# Design review: a minibinder against dihydroorotate dehydrogenase

The target is dihydroorotate dehydrogenase from Rhodobacterales.

Target sequence: MLIFKILRRPDWDAFRAAGATAGFGIDLVDGFIHFSTAAQVAETAARHFATQSDLVLLALQADALGADLKWEPSRGNALFPHLYRPMTLSDVLWDKSLPLGLSGHIFPEGLW

Starting binder sequence: NLTEKDYENKREAFELAKEFANELLEALSGKSDSEKLRIVKEKLKEKLRKEKASAKEPKLAKYYQFLIDEVDNSETLEQLINLIESDYGYGY

All structures and binding outcomes here are computed predictions rather than laboratory measurements.

## 1. Y63H

There is reason to expect that Y63H makes binding much weaker than in the starting design, which remains the current lead. Binder Tyr63, in helix 3, rests against target Ile26 and Val29 and hydrogen bonds to Asp30. With histidine, the binder cannot be placed reliably. The shorter, more polar ring probably cannot both cover the nonpolar pair and reach the acid.

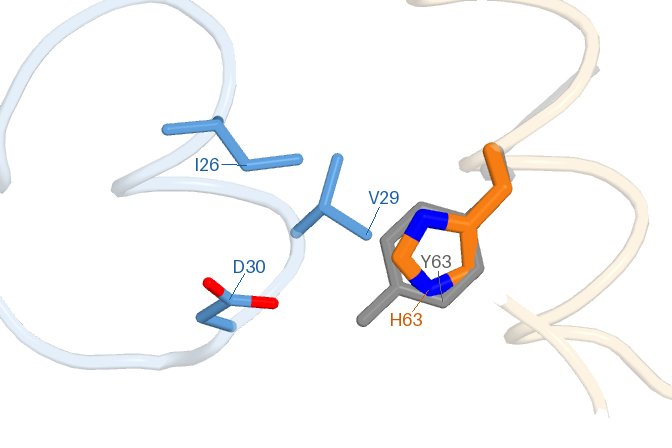
Y63H beside target Ile26, Val29 and Asp30, with the old side chain gray, the new one orange and target residues blue. In every panel, a dashed line is a polar contact in that particular model; some don't hold up in repeat predictions, and the text doesn't count them.

## 2. N1D+F66N+Y90V+Y92Q

The predicted binding outlook for N1D+F66N+Y90V+Y92Q is strongly negative. In the current lead, Asn1 hydrogen bonds to target Tyr84, Phe66 covers target Gly25 and Ile26, and Tyr90 grazes target Ser74. Binder Tyr92 sits among target His34, Thr44, His48 and Phe80. The variant removes all three aromatic rings and has no dependable bound arrangement, so no single change can be blamed.

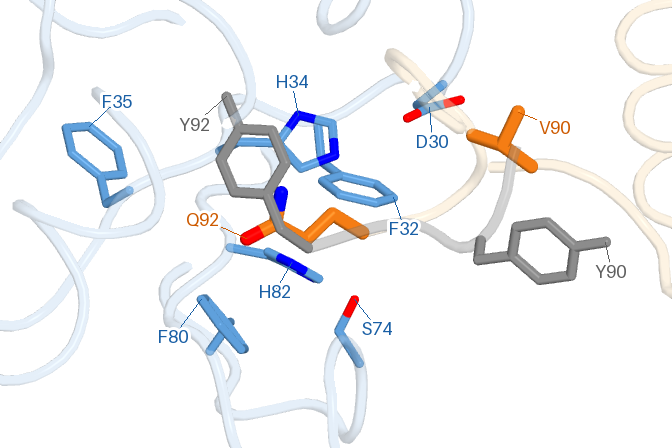
Y92Q and Y90V, overlaid on the earlier pose, near target His34, Ser74, Phe80 and His82.

## 3. F66Q

For F66Q, the computed verdict is a severely impaired binder. Binder Phe66, in helix 3, lies over target Gly25 and Ile26, and with glutamine the binding position becomes uncertain. Glycine leaves the backbone exposed to a flat ring and isoleucine offers a greasy surface, so a polar amide is plausibly a poor match.

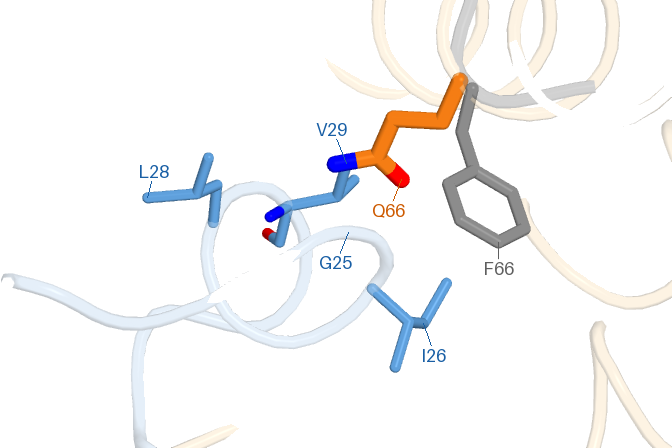
F66Q, overlaid on the earlier pose, near target Gly25, Ile26, Leu28 and Val29.

## 4. N82A+Y88E+Y90P+Y92L

Placed in the current lead, N82A+Y88E+Y90P+Y92L shifts predicted binding very unfavorably. Binder Asn82 and Tyr90 only brush target Ala50 and Ser74 respectively, and binder Tyr88 has no stable partner, leaving Tyr92 as the only well-engaged residue replaced. No trustworthy complex emerges. Lost contacts or a tail reshaped by proline and a new charge could be responsible.

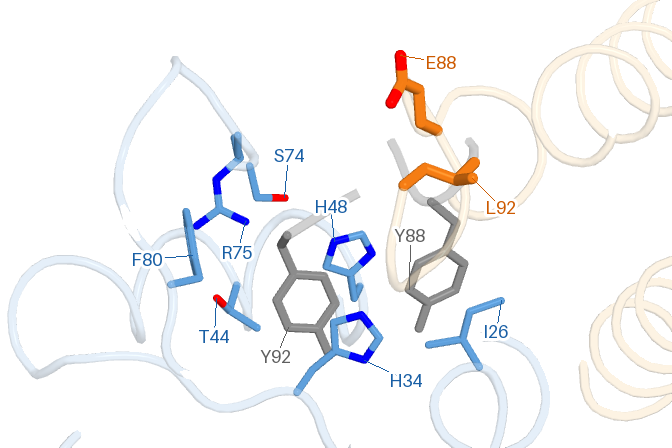
Y92L and Y88E, overlaid on the earlier pose, near target Ile26, His34, His48 and Arg75.

## 5. E70P

There is reason to expect that E70P weakens binding. Binder Glu70 forms a salt bridge with target Arg8, and the variant has no reliable placement. Proline removes the charge and lacks the backbone NH that a helix uses for hydrogen bonding, so the cost may include distortion of helix 3.

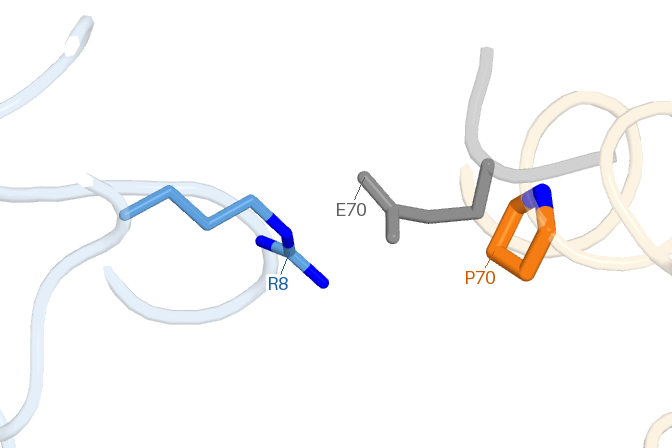
E70P beside target Arg8.

## 6. D87G+Y92L

The modelled binding outlook for D87G+Y92L is strongly negative. Glycine removes the salt bridge from binder Asp87 to target Arg47, while leucine replaces the ring lying against target His34, Thr44, His48 and Phe80. A looser tail may contribute, but the complex is too uncertain to separate these effects.

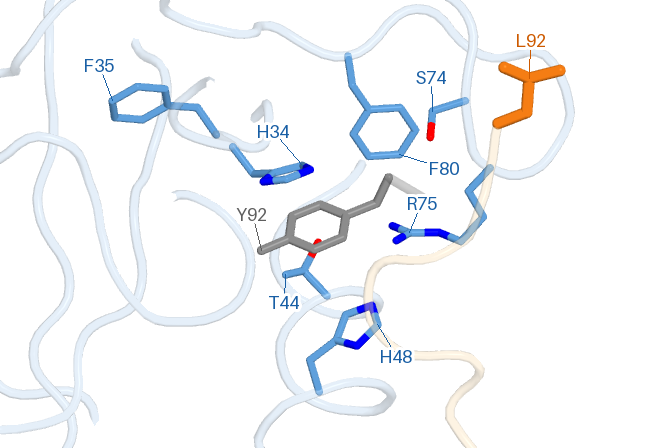
Y92L, overlaid on the earlier pose, near target His34, Thr44, His48 and Phe80.

## 7. N1R+Y63E+E78D+Y92A

For N1R+Y63E+E78D+Y92A, the predicted verdict is a greatly impaired binder, with no convincing bound position. The changes affect binder Asn1 at target Tyr84, binder Glu78 at target Thr51, and both well-engaged tyrosines. Y63E is a reasonable suspect, though not isolated, because it would put an acid beside target Asp30 and the nonpolar Ile26 and Val29.

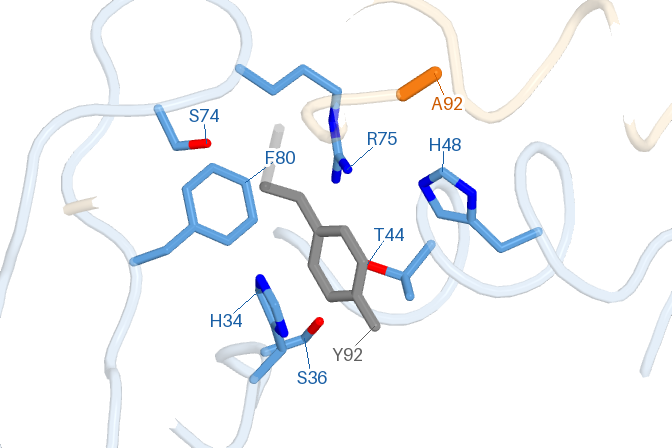
Y92A, overlaid on the earlier pose, near target His34, Thr44, His48 and Phe80.

## 8. N82S+Y92P

Placed in the current lead, N82S+Y92P leaves predicted binding about where it was, and is not kept. Binder Ser82 skims target Ala46, Arg47 and Ala50, where asparagine skims only Ala50. Binder Pro92 has no lasting contact, giving up the tyrosine's packing and its backbone hydrogen bonds to target His34, Ser74 and His82. Binder Tyr92 therefore looks dispensable here, and its loss alone is a doubtful explanation for the earlier setbacks.

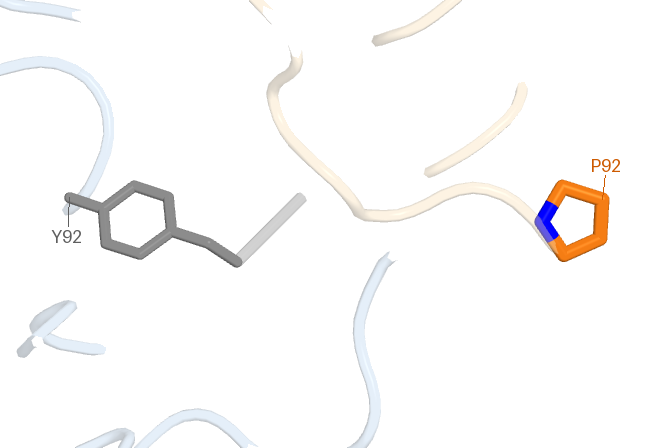
Y92P, with the old binder overlaid on the new pose and no target residue close enough to draw.

## 9. T76N+Y90Q

There is reason to expect that T76N+Y90Q makes binding much stronger, and it becomes the current lead. Binder Asn76 hydrogen bonds to target Thr51, where threonine has no stable partner. Binder Gln90 replaces a glancing tyrosine, lying against target Ser74 and Arg75 with a backbone hydrogen bond to target His48.

Elsewhere, binder Gly91 gains backbone hydrogen bonds to target Thr44 and His48, and binder Phe14 meets target Ile26. Binder Asp87 loses its salt bridge to target Arg47, and binder Tyr92 loses its bond to target His34 and its packing against Thr44. A slimmer, flexible side chain may let the tail seat better, but neither change is tested alone.

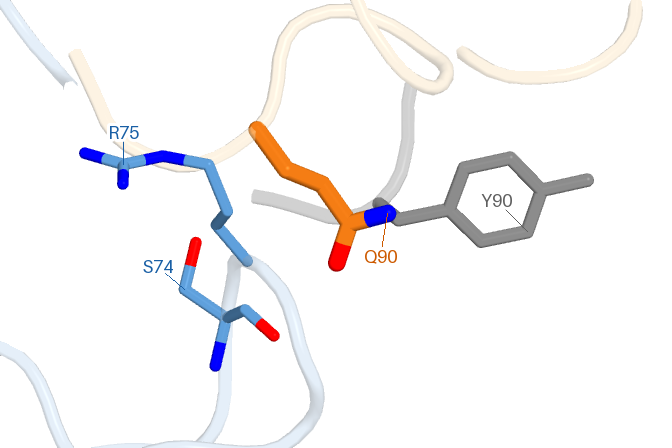
Y90Q beside target Ser74 and Arg75, with the old binder overlaid on the new pose.

## 10. K59W+E78Y

The predicted binding outlook for K59W+E78Y is strongly negative. Binder Lys59, in helix 3, lies along target Val29 and hydrogen bonds to its backbone, whereas tryptophan hardly reaches it. Binder Tyr78 keeps the contact with target Thr51. Although binder Asn82 gains a bond to the backbone of target Arg47, Leu2 leaves target Phe32, and Lys10 and Phe14 leave target Ile26. These losses suggest, without proving, that the bulky tryptophan unsettles this patch.

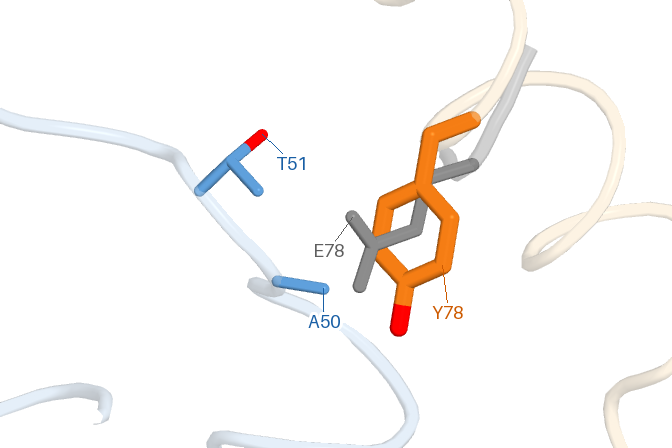
E78Y beside target Ala50 and Thr51.

## 11. N1P

For N1P, the computed verdict is an improved binder, and the change is carried forward. Binder Asn1 hydrogen bonds to target Tyr84 through both backbone and side chain, while proline rests against that residue instead. Proline rings pair well with aromatic faces, which may be worth more than terminal hydrogen bonds that compete with water.

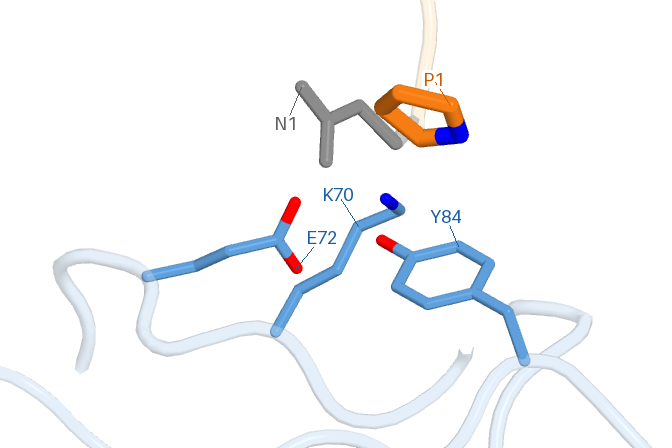
N1P beside target Lys70, Glu72 and Tyr84.

## 12. K31M

Placed in the current lead, K31M shifts predicted binding unfavorably. Neither lysine nor methionine at this binder loop position holds a contact with the target, so the contacts do not explain the result.

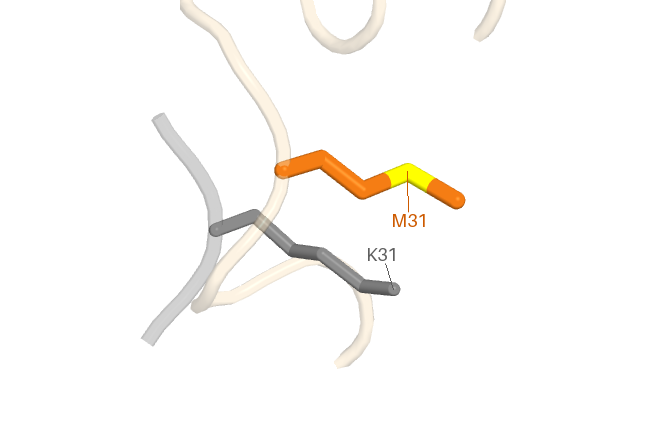
K31M, with no target residue close enough to draw.

## 13. Y63M+F66L+G91Y+Y92L

There is reason to expect that Y63M+F66L+G91Y+Y92L makes binding much weaker. Binder Met63 and Leu66 still cover target Ile26 and Val29, but the tyrosine's hydrogen bond to target Asp30 is gone. Replacing binder Gly91 forfeits backbone bonds to target Thr44, His48, Ser74 and Arg75, and binder Leu92 keeps target Ile26 but loses His34 and His48.

Binder Tyr7 gains target Arg75, while Phe14 leaves target Ile26 and Lys59 leaves target Val29. Nonpolar coverage alone appears insufficient, and the tail may need glycine to approach closely.

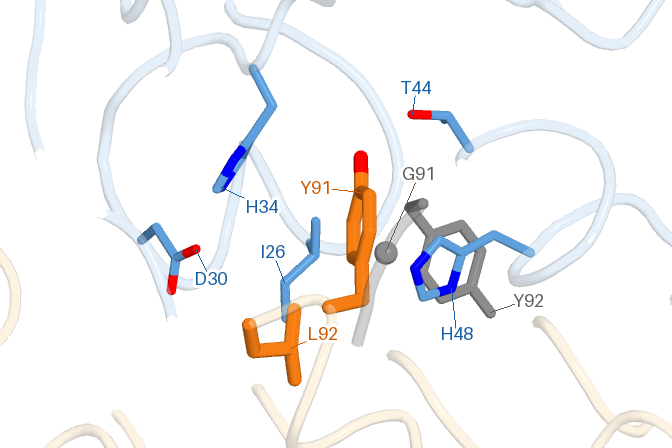
Y92L and G91Y near target Ile26, His34, Thr44 and His48, with the old binder overlaid on the new pose.

## 14. F14L+F66I+N73Y+E78D

The modelled binding outlook for F14L+F66I+N73Y+E78D is negative. Binder Leu14 loses target Ile26, and Asp78 loses a light touch on target Ala50 and Thr51. Binder Ile66 keeps target Gly25 and Ile26 and adds Val29, while Tyr73 newly reaches target Arg8.

The tail gains contacts with target Lys5, Phe49 and Arg75, but hydrogen bonds disappear from binder Lys59 to target Val29 and from binder Asn76 and Gln79 to target Thr51. The losses presumably outweigh the gains, with no one change clearly responsible.

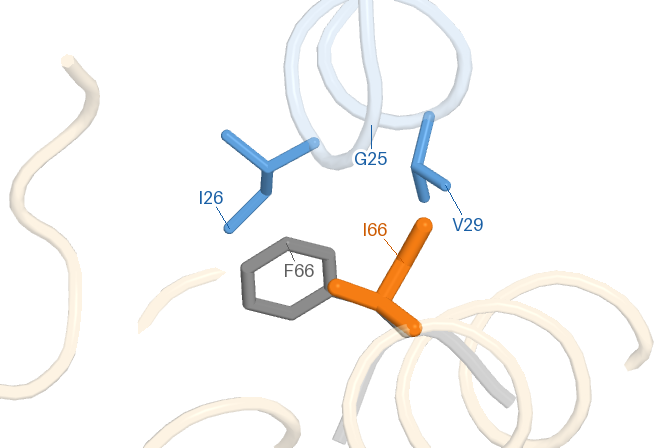
F66I beside target Gly25, Ile26 and Val29.

## 15. A27E+N73Y+E78Q+N82A

For A27E+N73Y+E78Q+N82A, the predicted verdict is an improved binder, and all four changes join the current lead. Binder Tyr73, in helix 3, leans on target Arg8, where asparagine has no stable contact. In helix 4, Gln78 sits more firmly on target Thr51 than glutamate does, although binder Gln79 loses its hydrogen bond there. Binder position 82 stays peripheral and position 27 stays off the target. The added packing is a plausible cause, but the credit belongs to the set.

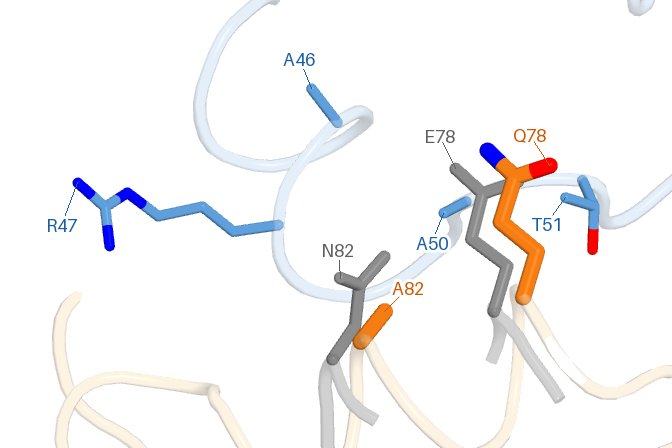
N82A and E78Q beside target Ala46, Arg47, Ala50 and Thr51.

## 16. Y73I

Placed in the current lead, Y73I leaves predicted binding essentially unchanged, and tyrosine stays. Both side chains rest against target Arg8, which suggests that nonpolar bulk serves here without an aromatic ring or hydroxyl.

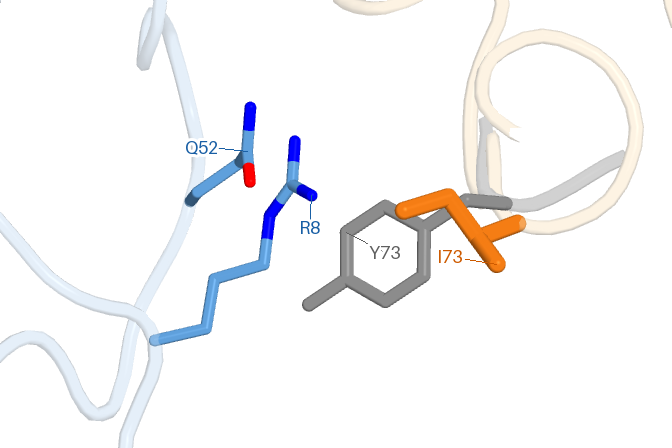
Y73I beside target Arg8 and Gln52.

## 17. Q79Y

There is reason to expect that Q79Y weakens binding. Binder Gln79, in helix 4, lies against target Gln52. Tyrosine keeps that contact, adds target Ala50 and hydrogen bonds to target Arg8, yet binder Gln90 comes off target Arg75. The larger ring may gain local contacts at the expense of the tail's fit.

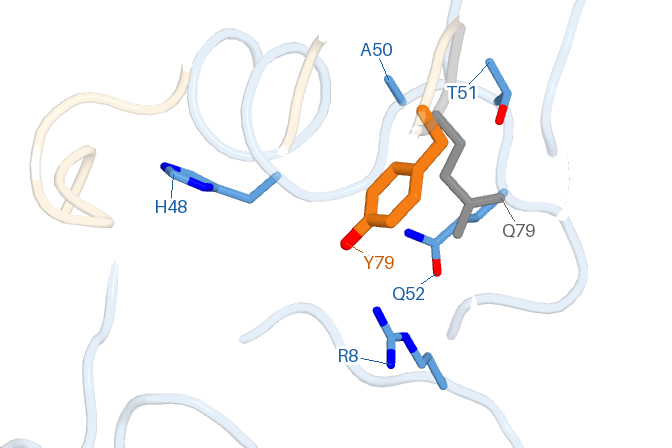
Q79Y beside target Arg8, Ala50, Thr51 and Gln52.

## 18. K59Y+Q79R+D87E+Y92F

The predicted binding outlook for K59Y+Q79R+D87E+Y92F is strongly negative. In the current lead, Lys59 holds target Val29, Gln79 meets target Gln52, Asp87 grazes target Arg47, and Tyr92 lies against target Ile26, His34 and His48. The variant has no credible bound arrangement. Losing the lysine's hydrogen bond or bringing arginine near target Arg8 could each contribute.

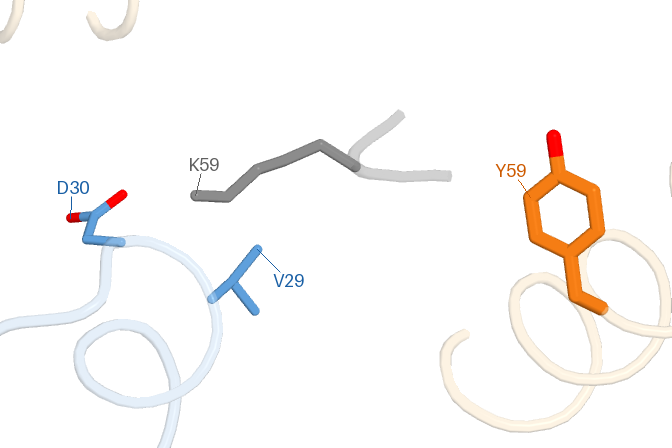
K59Y, overlaid on the earlier pose, near target Val29 and Asp30.

## 19. Q79T

For Q79T, the computed verdict is an impaired binder, and glutamine stays. Threonine trades packing against target Gln52 for a hydrogen bond to target Thr51, while binder Asn76 loses its own bond to that residue. Binder Tyr88 gains target Ile26 and His48, but Gln90 loses its packing and Gly91 its bond at target Arg75. Both single changes at binder position 79 loosen the hold on that arginine, a possible shared cause.

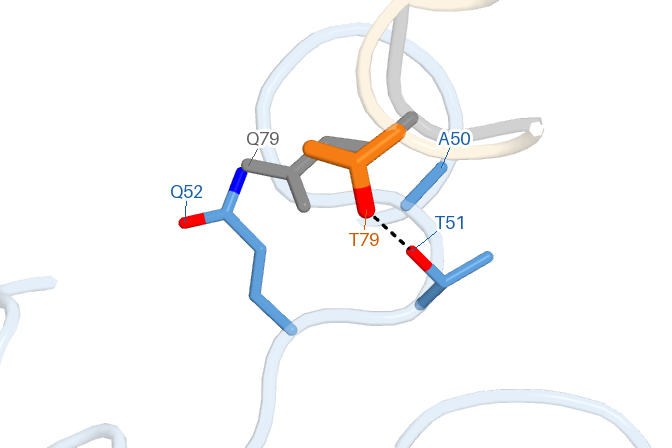
Q79T beside target Ala50, Thr51 and Gln52.

## The resulting design and what the target wants

The best design overall is variant 15, which carries N1P+A27E+N73Y+T76N+E78Q+N82A+Y90Q. It is predicted to bind far better than the starting design, and its interface is modelled with confidence.

Final binder sequence: PLTEKDYENKREAFELAKEFANELLEELSGKSDSEKLRIVKEKLKEKLRKEKASAKEPKLAKYYQFLIDEVDYSENLQQLIALIESDYGQGY

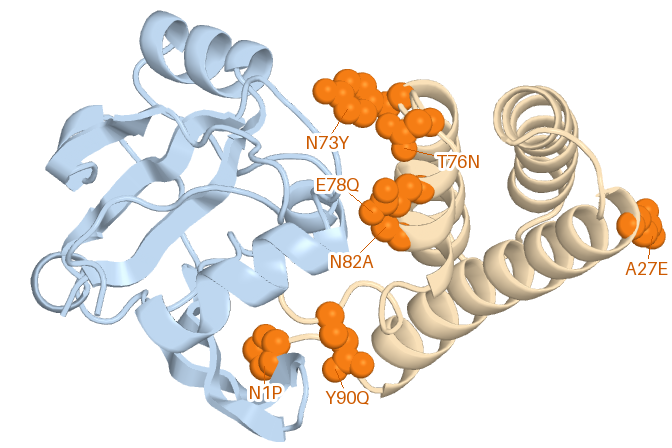
The whole final complex, with the target pale blue, the binder pale orange and side chains that differ from the start as orange spheres.

The predictions favor a binder that covers target Gly25, Ile26 and Val29 with nonpolar surface while satisfying the polar groups around them. Single changes support the binder's aromatic Phe66, its Tyr63 with a hydroxyl for target Asp30, and its acidic Glu70 opposite target Arg8. Binder Lys59 bonds to the backbone of target Val29 and Lys10 pairs with target Asp30, while binder Leu2, Phe14 and Lys62 add packing, though none of these is tested alone.

At the edges, the predictions favor binder Pro1 against target Tyr84 and accept either tyrosine or isoleucine at binder position 73. They favor neutral amides at binder positions 76, 78 and 79, facing target Thr51 and Gln52. The preferred tail has Gln90 and Gly91, bringing its backbone close to target Thr44, His48, Ser74 and Arg75. Among these amide and tail choices, only Gln79 is supported by single changes, and the ring of binder Tyr92 appears less important than its contacts suggest.

The predictions argue against histidine at binder position 63, polar amides at 66, proline at 70 and, for unexplained reasons, methionine at 31. They also disfavor changes that gain a local contact while loosening the binder's hold on target Val29 or Arg75.